User: The target is a Flavobacteriaceae protein containing a secretion system C-terminal sorting domain: MIFSGTLGTNTQSESQFAVYPNPASKGYVNITSKVAGAKNVSIFDVLGKQVVKTTLIGDRLDISKLNSGVYIVKIEQGKTSTTKKLVVK

The starting minibinder is: DEAEDIAAFRRLILRAGDPRLKELLIKVNEFFLLHGGSRRWRRALVRAPESELPRIMRAAFEEYEEEYDEMDDDQREAFDEALRAYRRYVQ

Structure prediction before any mutation:
């Protein structure tokens, strides 16, 4: 039974993706998925500037060029999409 | 596409001169990024004159409020922050 109020856009099911470490302090994050395959990753700053857009094949994403601050990470794979808050130190 | 809508909304934030309006737009943007499904509202806000922004935002808050109990904790926090900033702006 589906109880999401945003049908087909942002589900409340168990997260398919994980982002760690968070906070990130070493210039990278790992983005993992329960499903094998490439992930489309976008990272935005709080003003909406897209600072990363990539297709991630493995798990490690280089974020060494990002300034410290709060970011929003959007992860897409197949029909699944998740948004995560990321703190960069 | 969604990236273009996000970029247009960023330009709206940057051109806002009133600090309270700028804070409000920033909080609304954070909610839109976390919740998704916000393209229609981003476009409406970007296209409207500044005098219409409070009316459009109120309509958006009323729509999302129907989904509040289904939001996750980060989404609810961002919604509450946006609503507080809205109340400060409209006095």
């Amino acid at each position: 039974m589906i109880f999401s109020g945003t049908l087909g856009t942002n589900t409340q099911s168990e997260s398919q993706f994980a982002v760690y470490p968070n906070p990130a302090s070493k210039g990278y994050v790992n983005i993992t998925s329960k499903v094998a395959g490439a992930k489309n990753v976008s990272i935005f700053d709080v003003l909406g500037k897209q600072v990363v857009k990539t297709t991630l094949i493995g798990d490690r994403l280089d974020i060494s060029k990002l300034n410290s601050g709060v970011y929003i990470v959007k992860i897409e794979q197949g029909k699944t999409s998740t948004t995560k808050k990321l703190v960069v130190k | 596409d969604e990236a273009e809508d996000i970029a247009a909304f960023r330009r709206l934030i940057l051109r806002a001169g009133d600090p309270r309006l700028k804070e409000l737009l920033i909080k609304v943007n954070e909610f839109f990024l976390l919740h998704g499904g916000s393209r229609r509202w981003r476009r409406a806000l970007v296209r409207a004159p500044e005098s219409e922004l409070p009316r459009i935002m109120r309509a958006a808050f009323e729509e999302y409020e129907e989904e509040y109990d289904e939001m996750d904790d980060d989404q609810r926090e961002a919604f509450d922050e946006a609503l507080r900033a809205y109340r400060r702006y409209v006095q």

How does it sit?

Advisor: All structures and outcomes here are predictions, with nothing measured. In binder helix 1, Ile6, Arg10 and Ile13 cover target Phe44 and the Leu47–Lys49 loop, while Glu2 forms a salt bridge with target Lys74. In helix 2, Ile26 meets target Leu47, Asn29 hydrogen-bonds to the target Val46 backbone, and Glu30 pairs with target Lys85. Binder Leu33 and Leu34 rest on target Ile72, with Leu33 also reaching Phe44.

User: What does p.Leu33Pro/p.Leu34Gln do?

Advisor: It is computed to be strongly unfavorable, with no reliable binding pose. Proline probably disrupts helix 2, while glutamine brings a polar group to hydrophobic target Ile72.

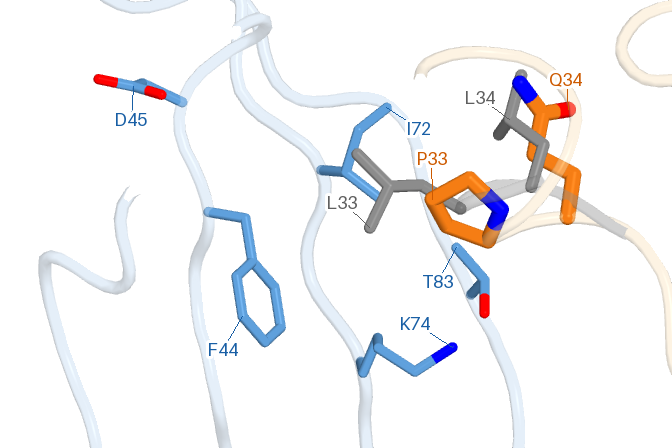
Mutations p.Leu33Pro/p.Leu34Gln overlaid on the earlier pose near target Phe44 and Ile72, with old side chains gray, new ones orange and target residues blue. Only one of the repeated predictions is pictured each time, with dashes for its possible hydrogen bonds; the text follows the consensus of the predictions, so the two can differ.

User: And p.Leu33Met/p.Tyr64Phe?

Advisor: This pair is computed to be favorable and becomes the best design so far. Met33 keeps target Phe44 and Ile72, adds Val46 and Gly48, and hydrogen-bonds through its backbone to target Lys74. Its flexible chain may fit this patch better, though helix 4's Phe64, away from the target, could also contribute.

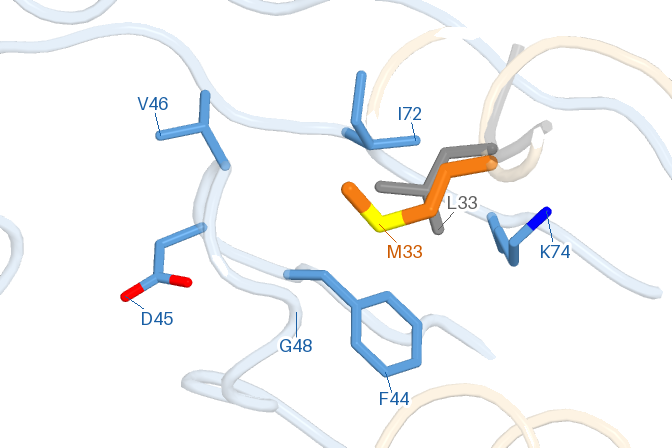
Mutation p.Leu33Met beside target Phe44, Val46, Gly48 and Ile72.

User: What about p.Asn29Ser/p.Glu30Gln/p.Leu34Ala?

Advisor: The effect is computed to be strongly unfavorable. Ser29 loses asparagine's hydrogen bonds to the target Val46 and Leu47 backbone, Gln30 only grazes Val46, and Ala34 leaves target Ile72. Serine and alanine are probably too short, and the pose moves.

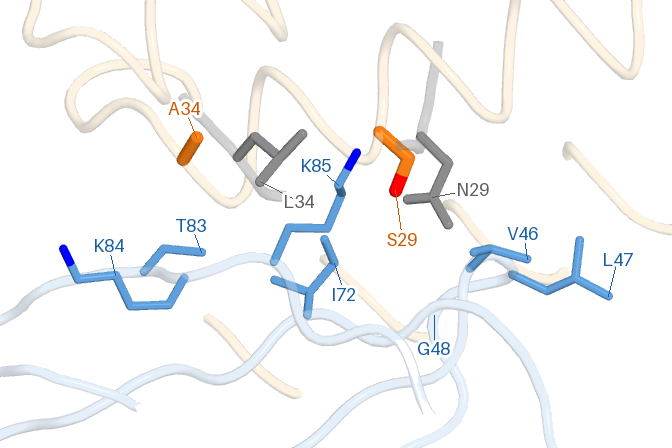
Mutations p.Asn29Ser/p.Leu34Ala near target Val46, Leu47 and Ile72.

User: How does p.Glu30Ile/p.Met71Phe/p.Arg84Ala fare?

Advisor: It is computed to be favorable and is carried forward. Ile30 lies against target Val46 as glutamate did, plausibly a better match for that nonpolar side chain. Binder Ile26 also gains Val46. Loop position 71 and helix 5's position 84 make no steady contact.

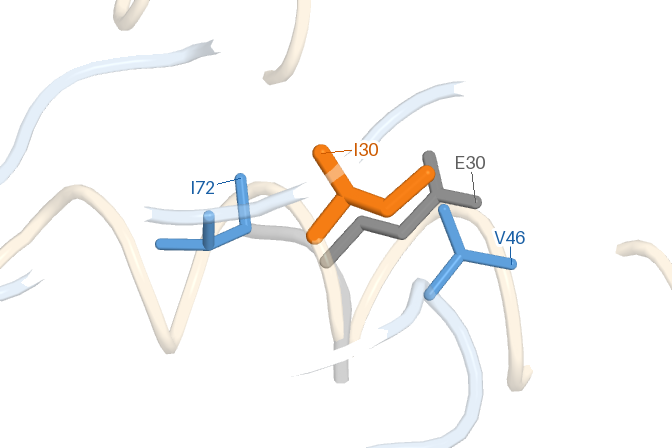
Mutation p.Glu30Ile beside target Val46 and Ile72.

User: Next, p.Arg10Asn/p.Asn29Phe?

Advisor: This round is computed to be strongly unfavorable, and the pose changes. Asn10 gains a hydrogen bond to the target Leu47 backbone but loses Lys49. Phe29 touches target Val46 and Gly48, yet its ring cannot replace asparagine's hydrogen bonds.

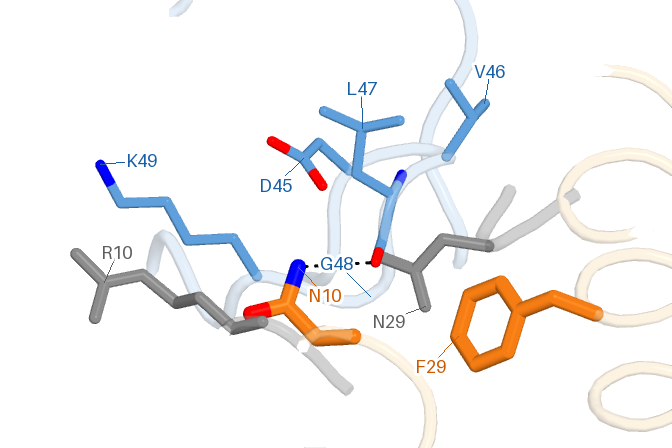
Mutations p.Arg10Asn/p.Asn29Phe along target Asp45–Lys49.

User: And p.Arg10Tyr/p.Leu14Ile/p.Glu70Thr/p.Asp74Trp?

Advisor: Together they are computed to be strongly unfavorable, leaving no dependable pose. Arg10 had spanned target Leu47–Lys49, and helix 5's Asp74 had bonded to the target Lys85 backbone. Aromatic rings may suit neither role. Binder Leu14 and Glu70 had little or no contact.

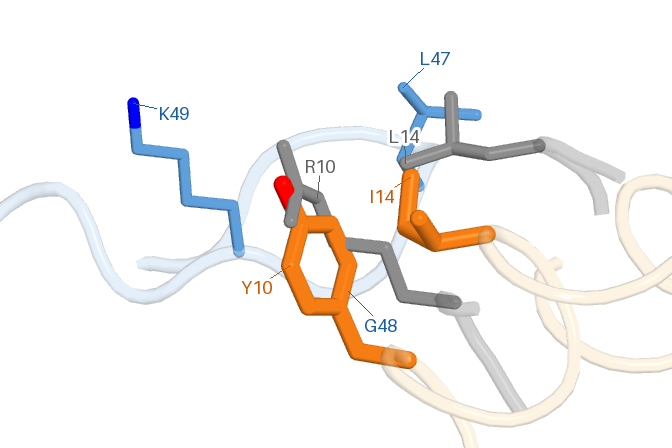
Mutations p.Arg10Tyr/p.Leu14Ile near target Leu47, Gly48 and Lys49.

User: What happens with p.Ile6Leu/p.Leu14Ala/p.Leu34Phe?

Advisor: The set is computed to be strongly unfavorable. Leu6 loses target Gly48, and Ala14 no longer brushes target Leu47. Phe34 extends from target Ile72 to Thr83–Lys85, but the binder shifts and Asn29 loses its bond to target Val46, perhaps because of the ring's bulk.

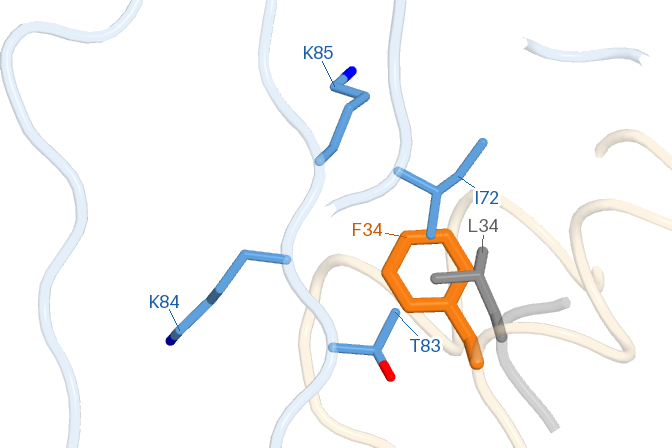
Mutation p.Leu34Phe beside target Ile72 and Thr83–Lys85.

User: And p.Arg10Met/p.Ile26Met?

Advisor: These are computed to be strongly unfavorable, with no trustworthy pose. Both original residues touched target Leu47. Methionine lacks arginine's charged tip and isoleucine's branched shape, and either loss might matter.

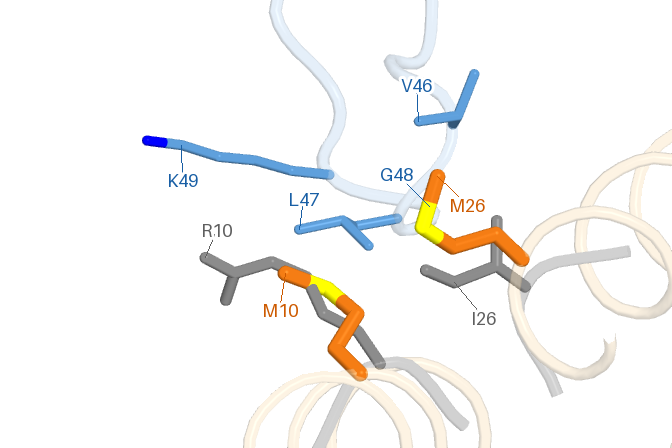
Mutations p.Arg10Met/p.Ile26Met near target Val46–Lys49.

User: What about p.Asp1Ser/p.His35Val/p.Ser38Val/p.Glu70Arg?

Advisor: The combination is computed to be favorable, giving a new best design so far. These positions, in loops and helices 2 and 4, make no steady target contact before or after. Other contacts are both gained and lost, leaving the improvement unexplained.

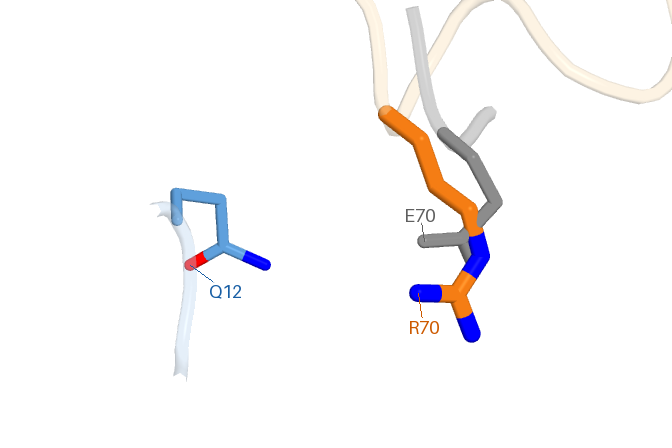
Mutation p.Glu70Arg near target Gln12.

User: And p.Ile6Met/p.Trp41Ala?

Advisor: This is computed to be favorable and is kept. Met6 retains target Gly48 and restores the Phe44 contact lost last round. The pose shifts, and helix 3's Ala41 and Ala44, with helix 4's Ala60, now meet target Phe3. Removing tryptophan may make room for the target's N-terminal segment, which also lies along binder Val35, Glu63, Phe64 and Glu67.

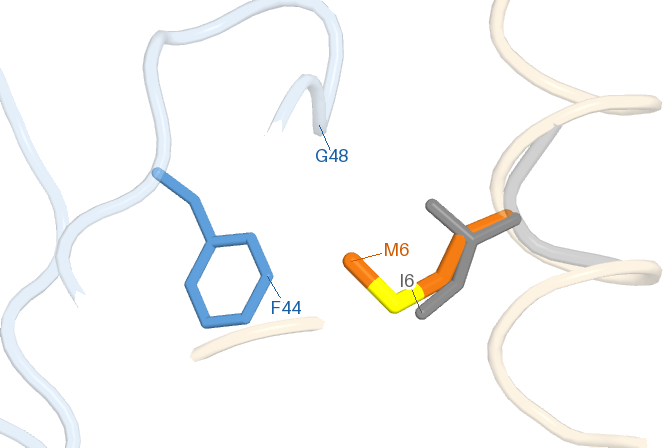
Mutation p.Ile6Met near target Phe44 and Gly48, with the old binder overlaid on the new pose.

User: How about p.Leu34Phe/p.Val35Leu/p.Glu67Tyr?

Advisor: That round is computed to be unfavorable. Phe34 adds target Lys85 but loses a backbone hydrogen bond to Thr83. Leu35 and Tyr67 keep target Leu7 and reach Phe3, while binder Ala41 and Ala44 lose Phe3 as the pose moves. The larger side chains may crowd this segment.

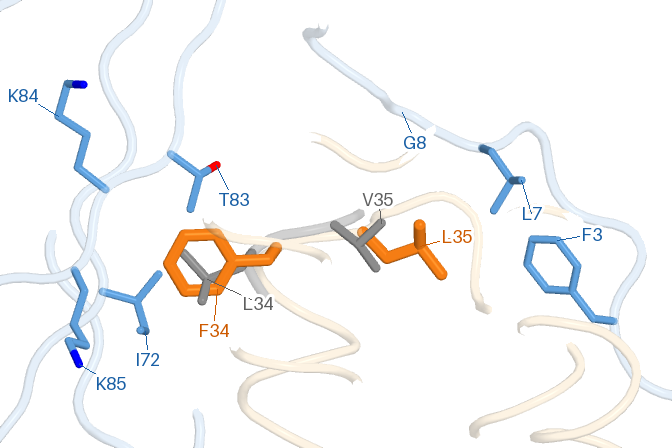
Mutations p.Leu34Phe/p.Val35Leu near target Phe3, Leu7, Ile72 and Thr83.

User: And p.Arg10His/p.Glu63Asp/p.Glu67Arg?

Advisor: They are computed to be unfavorable, with an altered pose. His10 keeps only target Leu47. Asp63 loses glutamate's hydrogen bonds to target Ile2, Phe3 and Ser4, possibly through shorter reach, and Arg67 leaves target Leu7.

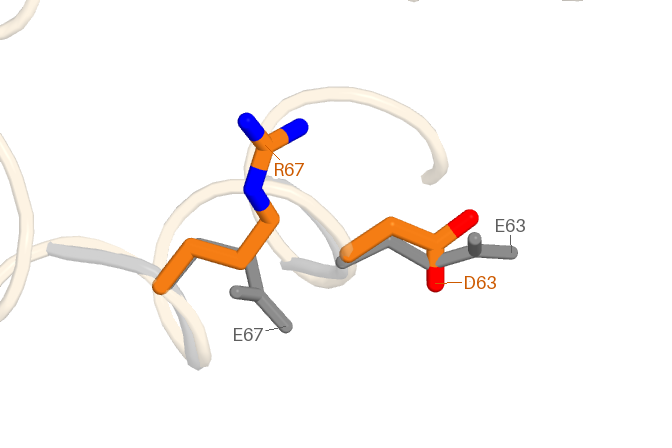
Mutations p.Glu63Asp/p.Glu67Arg, with the old binder overlaid on the new pose and no target residue near enough to draw.

User: What does p.Arg10Tyr/p.Leu34Gln/p.Ala41Leu give?

Advisor: The result is computed to be strongly unfavorable, without a credible pose. Tyrosine replaces the arginine bonded to the target Gly48 backbone, polar glutamine replaces the leucine on target Ile72, and Leu41 adds bulk beside target Phe3. Any could be responsible.

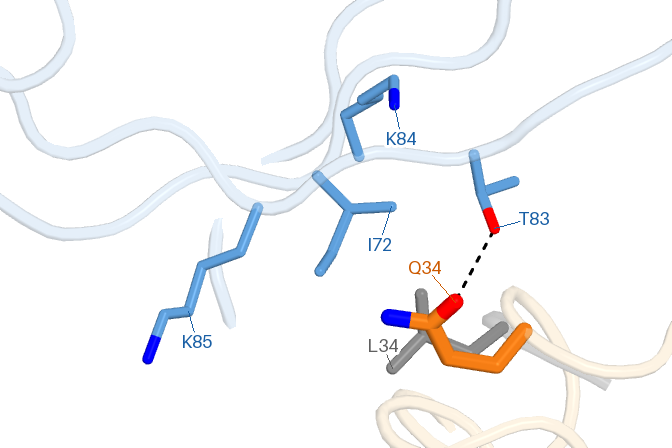
Mutation p.Leu34Gln beside target Ile72 and Thr83–Lys85.

User: And p.Ala44Asp/p.Phe64Tyr?

Advisor: This is computed to be roughly neutral and is not kept. The pose shifts, both more polar residues lose target Phe3, and Tyr64 also loses target Ser4 and Leu7. The contacts do not explain why this costs so little.

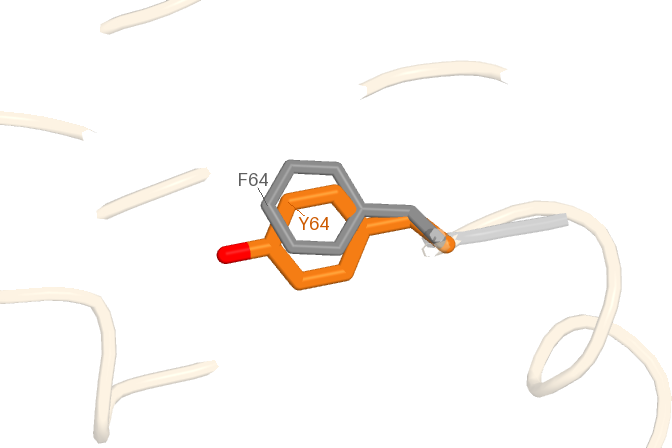
Mutation p.Phe64Tyr, with the old binder overlaid on the new pose and no target residue near enough to draw.

User: What about p.Asn29Asp/p.Glu63Val?

Advisor: The pair is computed to be strongly unfavorable. Asp29 bonds to the target Gly48 backbone instead of Val46 and Leu47, perhaps because it lacks asparagine's hydrogen-bond donor. Val63 touches only target Phe3, losing glutamate's hydrogen bonds.

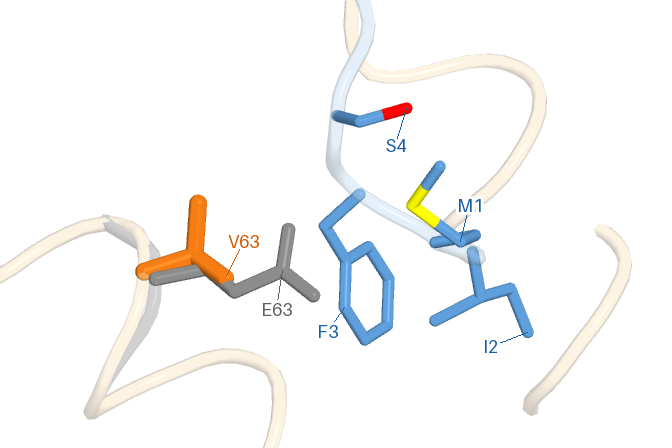
Mutation p.Glu63Val beside target Met1–Ser4.

User: And p.Ala41Leu/p.Glu63Trp/p.Asp74Trp?

Advisor: These are computed to be strongly unfavorable. Leu41 and Trp63 still touch target Phe3, and Trp74 meets target Gln12 and Lys85, but both acidic residues' hydrogen bonds vanish. Bulk seems a poor substitute for them.

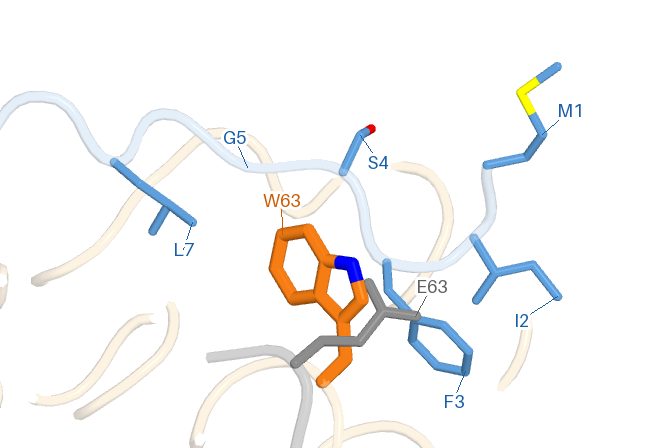
Mutation p.Glu63Trp near target Met1–Gly5 and Leu7.

User: Which design is best overall?

Advisor: The one completed by p.Ile6Met/p.Trp41Ala, computed to be far more favorable than the start, with a confidently predicted interface: SEAEDMAAFRRLILRAGDPRLKELLIKVNIFFMLVGGVRRARRALVRAPESELPRIMRAAFEEFEEEYDRFDDDQREAFDEALAAYRRYVQ

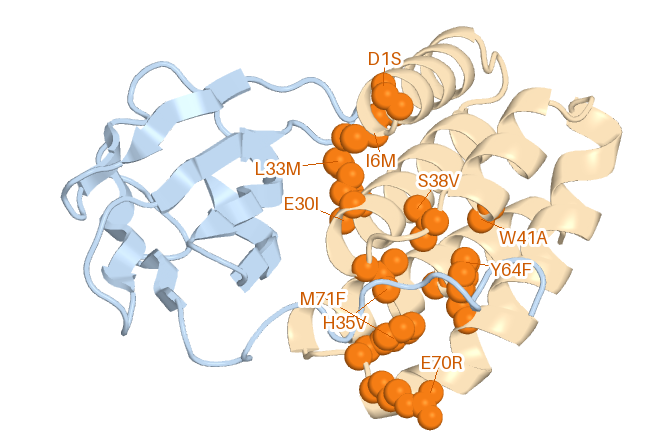
The final complex, with the target pale blue, the binder pale orange and side chains differing from the start as orange spheres.

User: What does this target want from a binder?

Advisor: The predictions favor hydrophobic coverage of target Phe44, Val46, Leu47 and Ile72 by binder Met6, Ile13, Ile26, Ile30, Met33 and Leu34. They also favor polar partners for the target backbone: binder Arg10 and Asn29 at the Val46–Gly48 loop, Glu63 at the N-terminus, and Asp74 at Lys85. A small residue at binder position 41 appears to accommodate target Phe3, although some contacts there seem dispensable.

They disfavor replacing those polar partners, putting proline at binder position 33, or giving position 34 a polar, tiny or aromatic side chain. Every round combines mutations, so each individual preference remains an inference.